# Reading mutations in a minibinder against a RidA protein

An asparagine sits in a loop of the target, a RidA family protein from Pseudoalteromonas, offering hydrogen bonds through both its side chain and its backbone. The site also takes in a helix and a proline-rich stretch. Here an 86-residue minibinder is mutated against this surface, each mutant being made from the best design so far. All structures and effects described are predictions from models, and none has been tested experimentally.

Target sequence: MSIEAVQAPLYPPCRVVGDLVFVSGQNAEVNGYIQSDNIVDQTKTIFELLAVTLASAGCSFQDVIKVNGFLHTEDDFEQFNQVYREYFGPQHGSYPARSMALGVLTQKHQQNKALIEIELVAQKRA

Starting binder sequence: MQEDALEILKFLIRQEKKGGFTEEAAISERVRDLVRADTLGTWKEALELTRELMRRFAASPDGKTNYDAAWGLERVVLKKIAYLES

The two are predicted to dock like this:
């Protein structure tokens, strides 16, 4: 048997530098496939994946201090924000700075394309 | 650290079963039992099995999500071992 036929991924899910956690951009792809063509489902999937990455660094969404989002069409922005409010806001104890790029050409394989990609910065609690 | 590992394992086992990764799911369930036992010895065995999971998923063309979860699990396991040895 040989495992040298396959290389490790090009980048990790996150990098920890001091108390800061830089989380790689995440779209809704799960093992090579994006299962939904709507923004609500894709955004929820992304947050499920991000929760796992944050846990790997001992963090939760309450530790997030910056969100960058890359949205394919501005038409999805309101529905994206509806999901976003389930995770962030003064009522959640986490109110990160946010930047959104709208009209970004995202692509993925299959019939579905990535409608949204999200990256985070978190800070470990003192 | 145990709680973070169990959270990652819950996600990983679910994805493994959905994807038909039966052998890997059994390995991950063993890792879960080792994490629950919570001794230096069981955490060291968990590390070996977690690295086996990483090797298996790295060999799969569509294994990135599972690989990333196992990678994250390895981070937590290494941190716990370091804590227990300090």
């Amino acid at each position: 048997m040989s495992i040298e036929a396959v290389q490790a991924p090009l980048y990790p899910p996150c990098r920890v530098v001091g108390d800061l956690v830089f989380v790689s951009g995440q779209n809704a792809e799960v093992n090579g496939y994006i299962q939904s063509d709507n923004i609500v489902d894709q955004t929820k999937t992304i947050f499920e994946l991000l929760a796992v990455t944050l846990a790997s660094a001992g963090c939760s969404f309450q530790d997030v201090i910056k969100v960058n989002g890359f949205l394919h069409t501005e038409d999805d922005f309101e529905q994206f924000n509806q999901v976003y409010r389930e995770y962030f806001g003064p009522q959640h104890g986490s109110y990160p700075a946010r930047s959104m790029a709208l009209g970004v050409l995202t692509q993925k394989h299959q019939q579905n394309k990535a409608l949204i990609e999200i990256e985070l910065v978190a800070q470990k609690r003192a | 650290m145990q709680e973070d590992a169990l959270e990652i394992l819950k996600f990983l086992i679910r994805q493994e079963k959905k994807g038909g990764f039966t052998e890997e799911a059994a390995i991950s369930e063993r890792v879960r039992d080792l994490v629950r036992a919570d001794t230096l010895g069981t955490w060291k065995e968990a590390l070996e099995l977690t690295r086996e999971l990483m090797r298996r998923f790295a060999a799969s063309p569509d294994g990135k999500t599972n690989y990333d979860a196992a990678w994250g699990l390895e981070r937590v396991v290494l941190k716990k071992i370091a804590y227990l040895e300090s």

At the start, binder helix 1 lies against the target helix around Val52, while binder helix 4 reaches target Asn31 and the prolines.

## 1. Ala58 to Tyr

The predicted effect of Ala58 to Tyr on binding is neutral. In binder helix 3, alanine grazes target Val6 and Gln7, whereas tyrosine rests on Ala8 and Pro9. The added contact brings no clear benefit, so alanine stays.

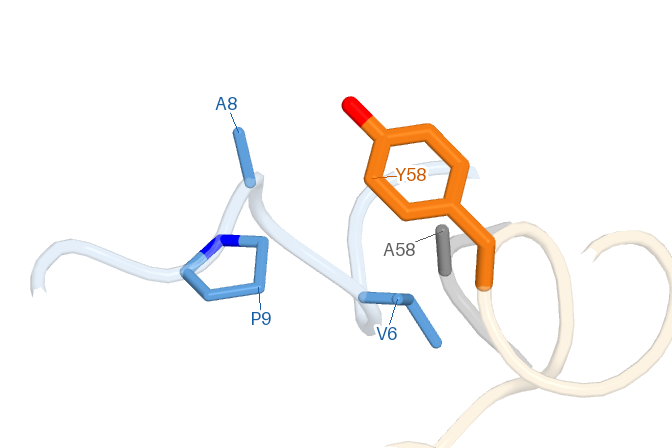
Ala58 to Tyr, with the old side chain gray, the new one orange, and target Val6, Ala8 and Pro9 blue. Here and below, any dashes link polar atoms that lie close in one sampled model; the description keeps to bonds found in a majority of the models.

## 2. Ile8 to Tyr

Due to Ile8 to Tyr, the modelled interaction is severely undermined. Isoleucine in helix 1 nestles against target Val52, Ala55 and Ser56. With tyrosine, the binder cannot be placed reliably, perhaps because the ring is too large for this spot.

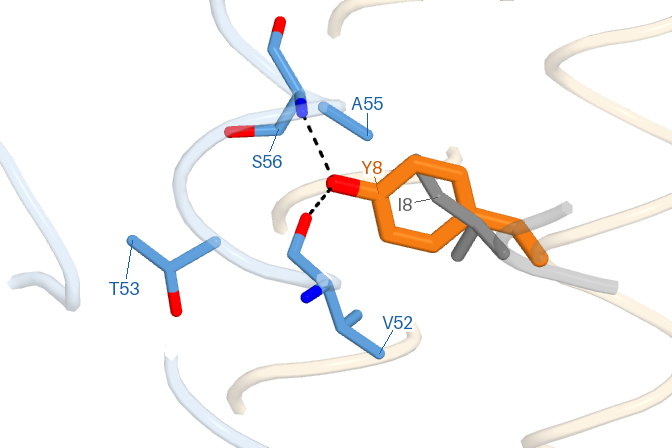
Ile8 to Tyr beside target Val52, Thr53, Ala55 and Ser56.

## 3. Arg75 to Lys

The Arg75 to Lys mutant is predicted to bind about as tightly as the best design so far. Both positively charged side chains only brush target Ser56 from helix 4, so little changes, and arginine is retained.

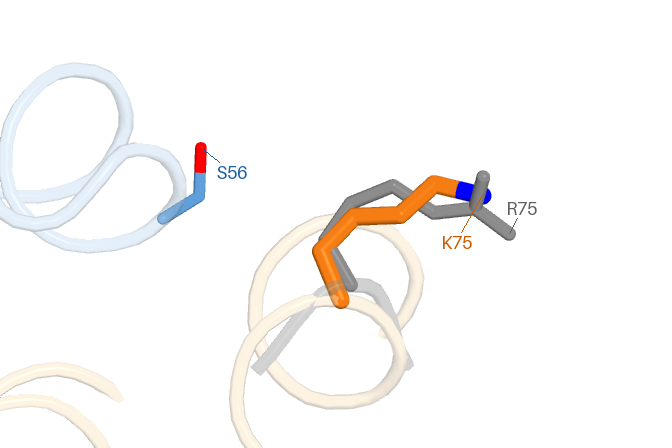
Arg75 to Lys near target Ser56.

## 4. Gly72 to Lys

Applied to the best design so far, Gly72 to Lys is expected to disfavor binding. Glycine in helix 4 scarcely meets target Ser56; lysine presses on Pro13, Thr53 and Ser56 and hydrogen-bonds to Thr53. Binder Asp4 and Glu7 also gain contacts, but Asn66 loses its bond to target Asn31, and binder Asp68 and Trp71 leave target Pro13 and Pro12, respectively. Making room for lysine seems to displace helix 4.

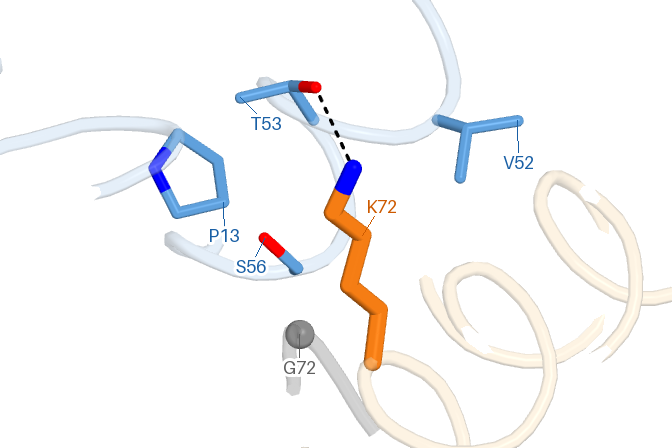
Gly72 to Lys with target Pro13, Val52, Thr53 and Ser56.

## 5. Asp4 to Leu

If Asp4 to Leu is tested, it is predicted to come out behind the best design so far. Aspartate in helix 1 sits against target Ala55, while leucine merely skims Ala55 and Gly58. Binder Gln15 and Asp62 pick up contacts with target Asn31, but binder Thr65 loses its hydrogen bond to that residue's backbone. The more hydrophobic side chain apparently seats less well here.

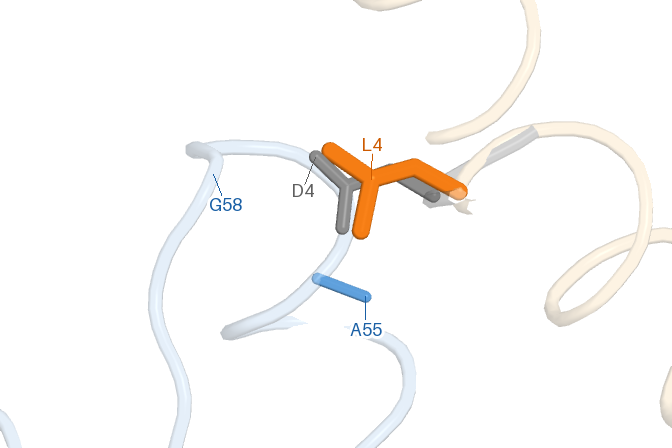
Asp4 to Leu beside target Ala55 and Gly58.

## 6. Ile8 to Trp

The computed binding outcome for Ile8 to Trp, compared with the best design so far, is a large loss. Isoleucine's fit against target Val52, Ala55 and Ser56 gives way to no dependable bound arrangement. As with tyrosine, excess bulk is a plausible cause.

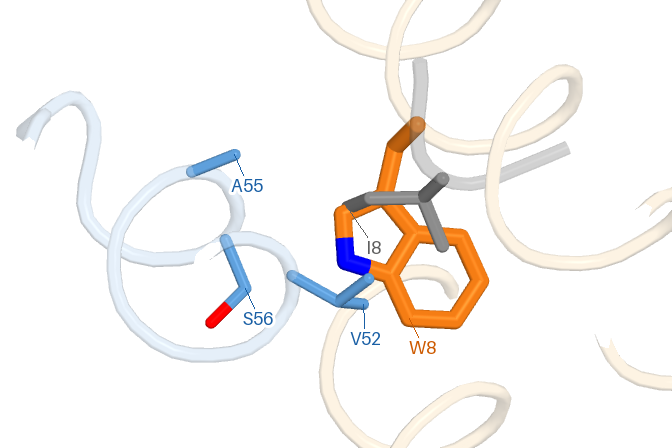
Ile8 to Trp with target Val52, Ala55 and Ser56.

## 7. Thr65 to Ile

The effect of Thr65 to Ile on predicted binding is strongly negative. Threonine in helix 4 lies against target Val30 and Asn31 and forms hydrogen bonds with Asn31. Isoleucine, branched but lacking a hydroxyl, meets target Leu49 instead. Binder Gln15 and Asp62 gain contacts with the loop, yet these apparently cannot replace threonine's polar attachment.

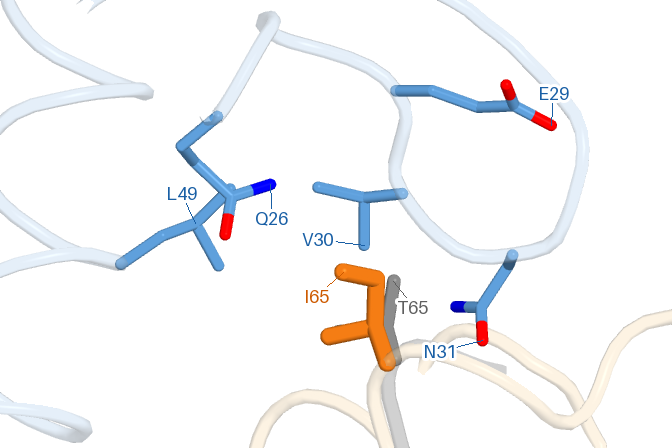
Thr65 to Ile among target Gln26, Glu29, Val30, Asn31 and Leu49.

## 8. Ile8 to Ser

Due to Ile8 to Ser, the predicted interaction is undermined. Small, polar serine keeps none of isoleucine's steady contacts with the target helix. Among other shifts, binder Asp4 leaves target Ala55, and binder Thr65 loses its bond to the target Asn31 backbone. Position 8 seems to need enough nonpolar surface to seat helix 1.

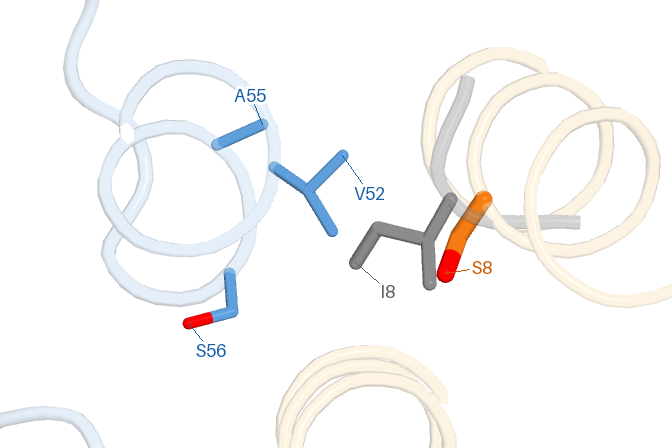
Ile8 to Ser near target Val52, Ala55 and Ser56.

## 9. Gly72 to His

The Gly72 to His mutant is expected to bind far less tightly than the best design so far. Glycine makes only glancing contact with target Ser56, and histidine yields no trustworthy complex. Together with the lysine result, this suggests there is little room for a side chain.

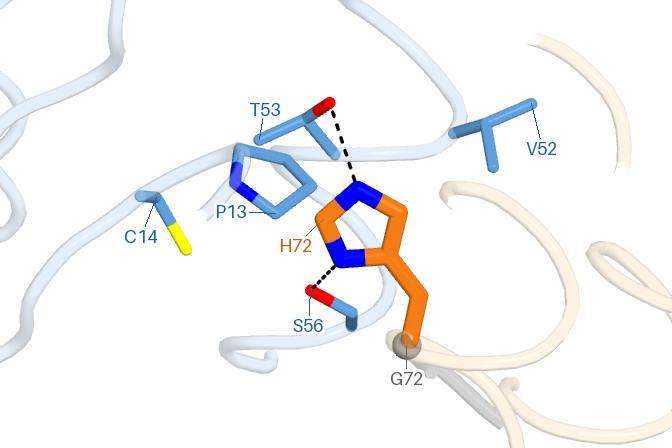
Gly72 to His with target Pro13, Cys14, Val52, Thr53 and Ser56.

## 10. Asp62 to Lys

Applied to the best design so far, Asp62 to Lys favors binding in the model. In this binder loop, aspartate hardly reaches target Asn31 and Gly32, whereas lysine lies against both, probably thanks to its longer chain. Binder Gln15 gains contact with target Val30 and a backbone hydrogen bond with Asn31, although binder Thr65 loses its bond to the Asn31 backbone. Lys62 is carried forward.

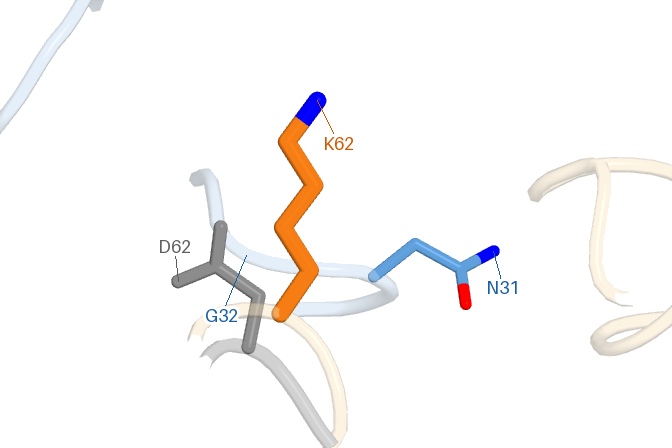
Asp62 to Lys beside target Asn31 and Gly32.

## 11. Gly72 to Thr

If Gly72 to Thr is tested, it is expected to fall far behind the best design so far. Threonine contacts target Pro13 and Ser56, where glycine only grazes the serine. However, binder Ile8 loses target Ala55, and binder Trp71 loses target Cys14. Even a modest side chain appears to wedge the surfaces apart.

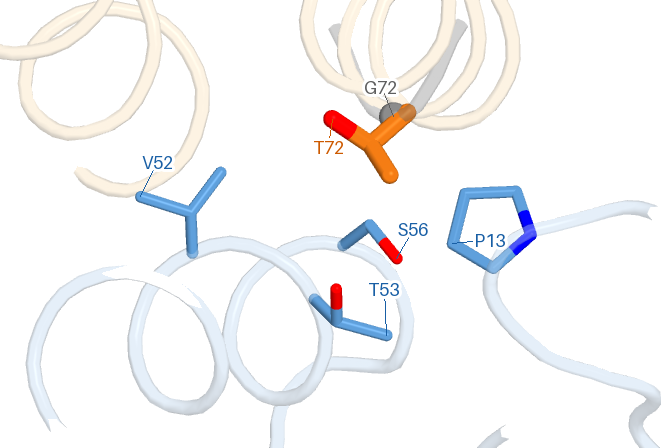
Gly72 to Thr with target Pro13, Val52, Thr53 and Ser56.

## 12. Arg14 to His

For Arg14 to His, the predicted binding outcome against the best design so far is a large loss. Arginine in helix 1 forms a salt bridge with target Glu48. Histidine, shorter and mostly uncharged, holds no lasting target contact, and binder Lys62 slips off target Gly32. The missing charge pair is a likely contributor.

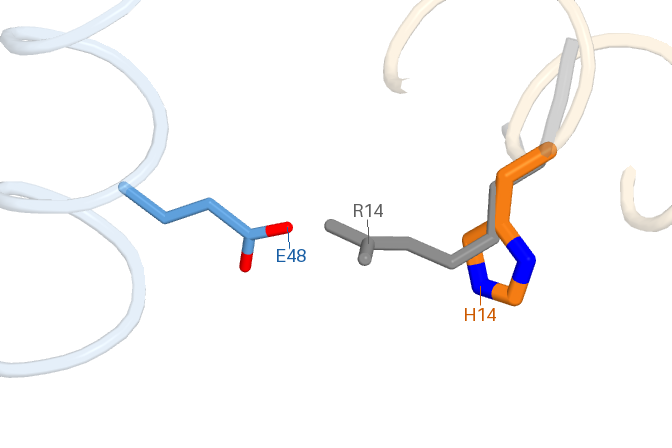
Arg14 to His near target Glu48.

## 13. Lys18 to Ser

The computed effect of Lys18 to Ser on binding is neutral. Either residue only skims target Asn31 from helix 1, which may explain why length and charge matter little. Lysine remains.

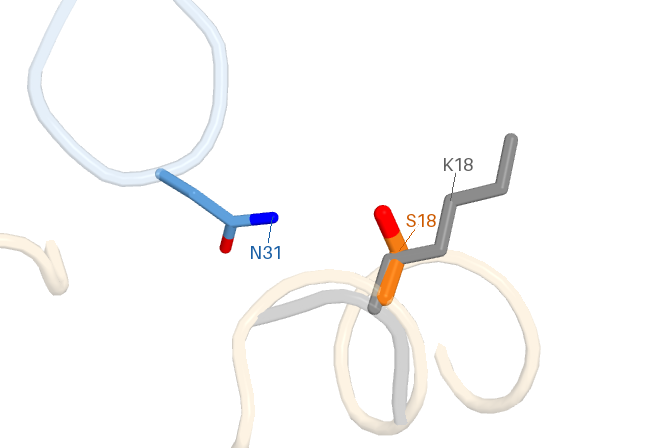
Lys18 to Ser near target Asn31.

## 14. Gln15 to Asn

Due to Gln15 to Asn, the modelled interaction is reinforced. Glutamine in helix 1 leans on target Val30 and shares a backbone hydrogen bond with Asn31. Asparagine gives up Val30 but keeps that bond and adds another to Asn31, while binder Thr65 regains its bond to the Asn31 backbone. The shorter amide seems to fit this network better, and Asn15 joins Lys62 in the best design so far.

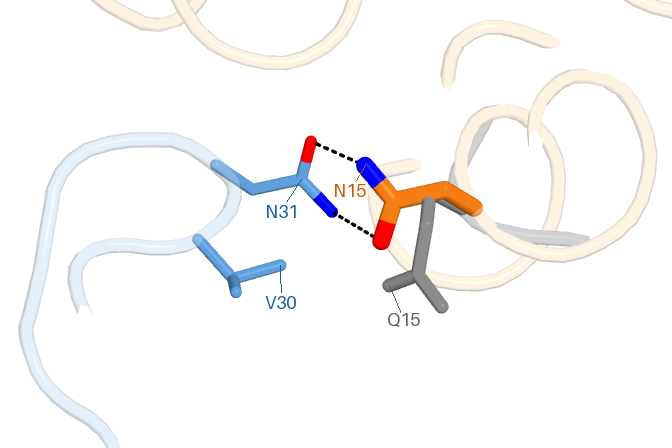
Gln15 to Asn beside target Val30 and Asn31.

## 15. Asp68 to Asn

The Asp68 to Asn mutant is computed to bind about as tightly as the best design so far. Both similarly shaped residues rest on target Pro13 from helix 4, suggesting that this contact does not need a charge. Aspartate is kept.

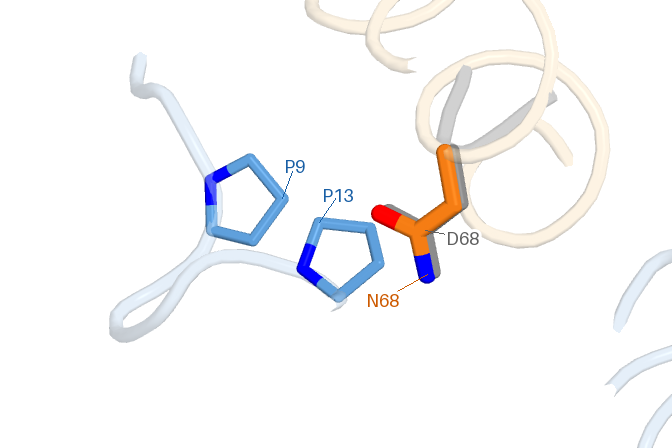
Asp68 to Asn with target Pro9 and Pro13.

## 16. Ile8 to Phe

Applied to the best design so far, Ile8 to Phe is predicted to disfavor binding strongly. Phenylalanine still meets target Val52, Ala55 and Ser56, but binder Asp4 loses Ala55, and binder Asn15 and Thr65 lose hydrogen bonds to target Asn31. The ring may fit only by shifting the rest of the binder.

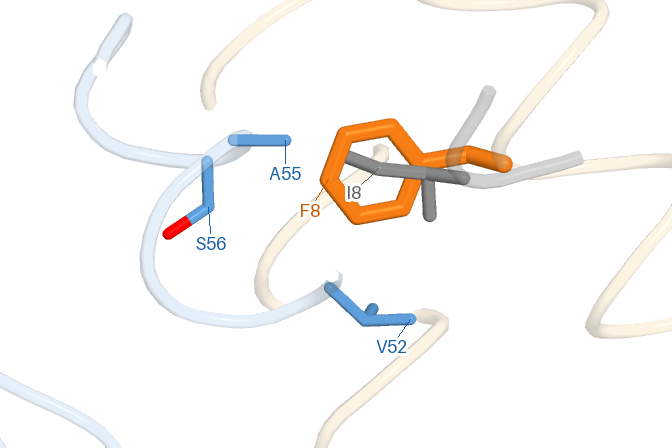
Ile8 to Phe beside target Val52, Ala55 and Ser56.

## 17. Ile8 to Gln

If Ile8 to Gln is tested, it is predicted to trail the best design so far by a wide margin. No convincing placement emerges, so new contacts cannot be read. A flexible, polar amide is presumably a poor substitute for isoleucine against target Val52 and Ala55.

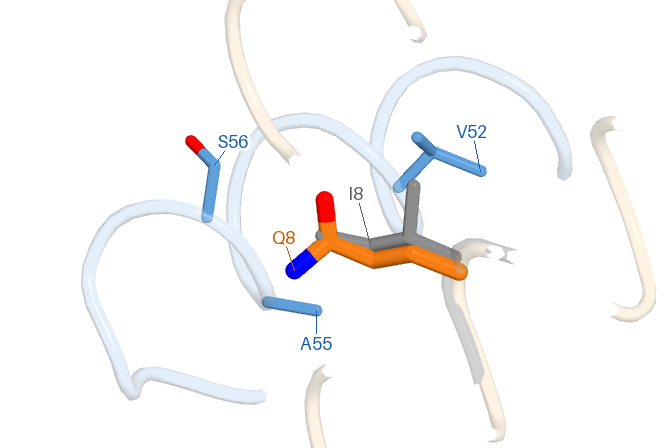
Ile8 to Gln, overlaid on the earlier design's pose, with target Val52, Ala55 and Ser56.

## 18. Ala58 to Tyr

For Ala58 to Tyr, now alongside Lys62 and Asn15, the expected binding outcome is a wash. Alanine just brushes target Gln7; tyrosine spreads from Val6 to Pro9 and hydrogen-bonds to the Gln7 backbone. These contacts do not explain the lack of gain, and alanine again stays.

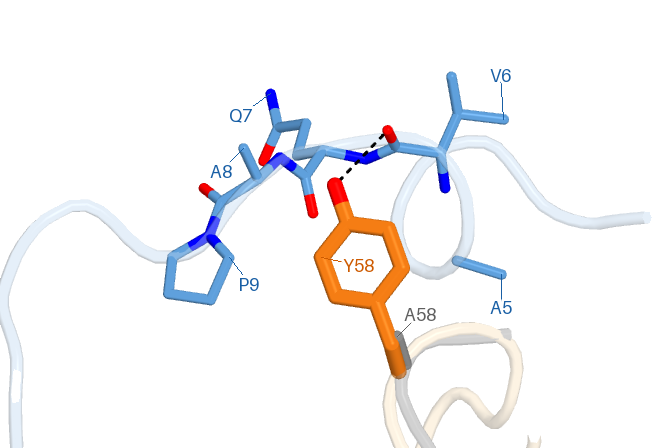
Ala58 to Tyr with target Ala5, Val6, Gln7, Ala8 and Pro9.

## 19. Glu7 to Phe

The predicted effect of Glu7 to Phe on binding is positive. Glutamate in helix 1 makes only faint contact with target Ala51 and Ala55, whereas phenylalanine covers both and Val52 too. An aromatic ring probably suits this nonpolar patch better than a carboxylate, which prefers water. Phe7 is kept.

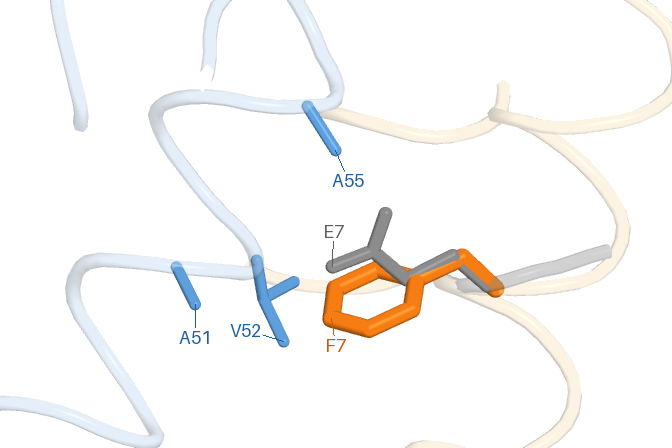
Glu7 to Phe beside target Ala51, Val52 and Ala55.

## The final design

The best design overall combines Asp62 to Lys, Gln15 to Asn and Glu7 to Phe. It is predicted to bind far better than the start, and its interface is modelled with confidence.

Final binder sequence: MQEDALFILKFLIRNEKKGGFTEEAAISERVRDLVRADTLGTWKEALELTRELMRRFAASPKGKTNYDAAWGLERVVLKKIAYLES

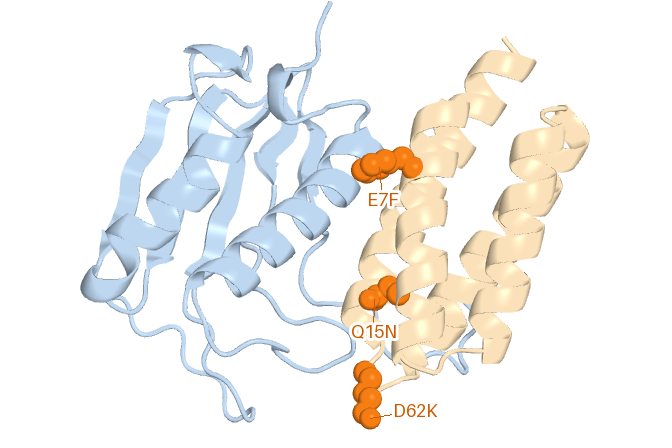
The final complex, with the target pale blue, the binder pale orange and the side chains that differ from the start as orange spheres.

## What this target wants from a binder

Along the target helix, the predictions favor nonpolar side chains of suitable size: binder Phe7, Ile8 and Phe11 all gather around target Val52. Position 7 welcomes a ring, but position 8 prefers isoleucine to every aromatic or polar replacement tried. On either side, binder Asp4 fares better than leucine, and Arg14, which can pair with target Glu48, far better than histidine.

At the target's Asn31 loop, the models favor short hydrogen-bonding side chains, as in binder Asn15 and Thr65, supported by Asn66 and the longer reach of Lys62. Binder Tyr67, Asp68 and Trp71 cover the target prolines, though only Asp68 is varied here.

The predictions argue against adding a side chain at binder Gly72 or trading the hydroxyl of Thr65 for hydrocarbon, and they are indifferent to the mutations tried at positions 18, 58, 68 and 75. Overall, they favor a binder that covers the nonpolar helix face and hydrogen-bonds to the loop, with no extra bulk where the two proteins already lie close.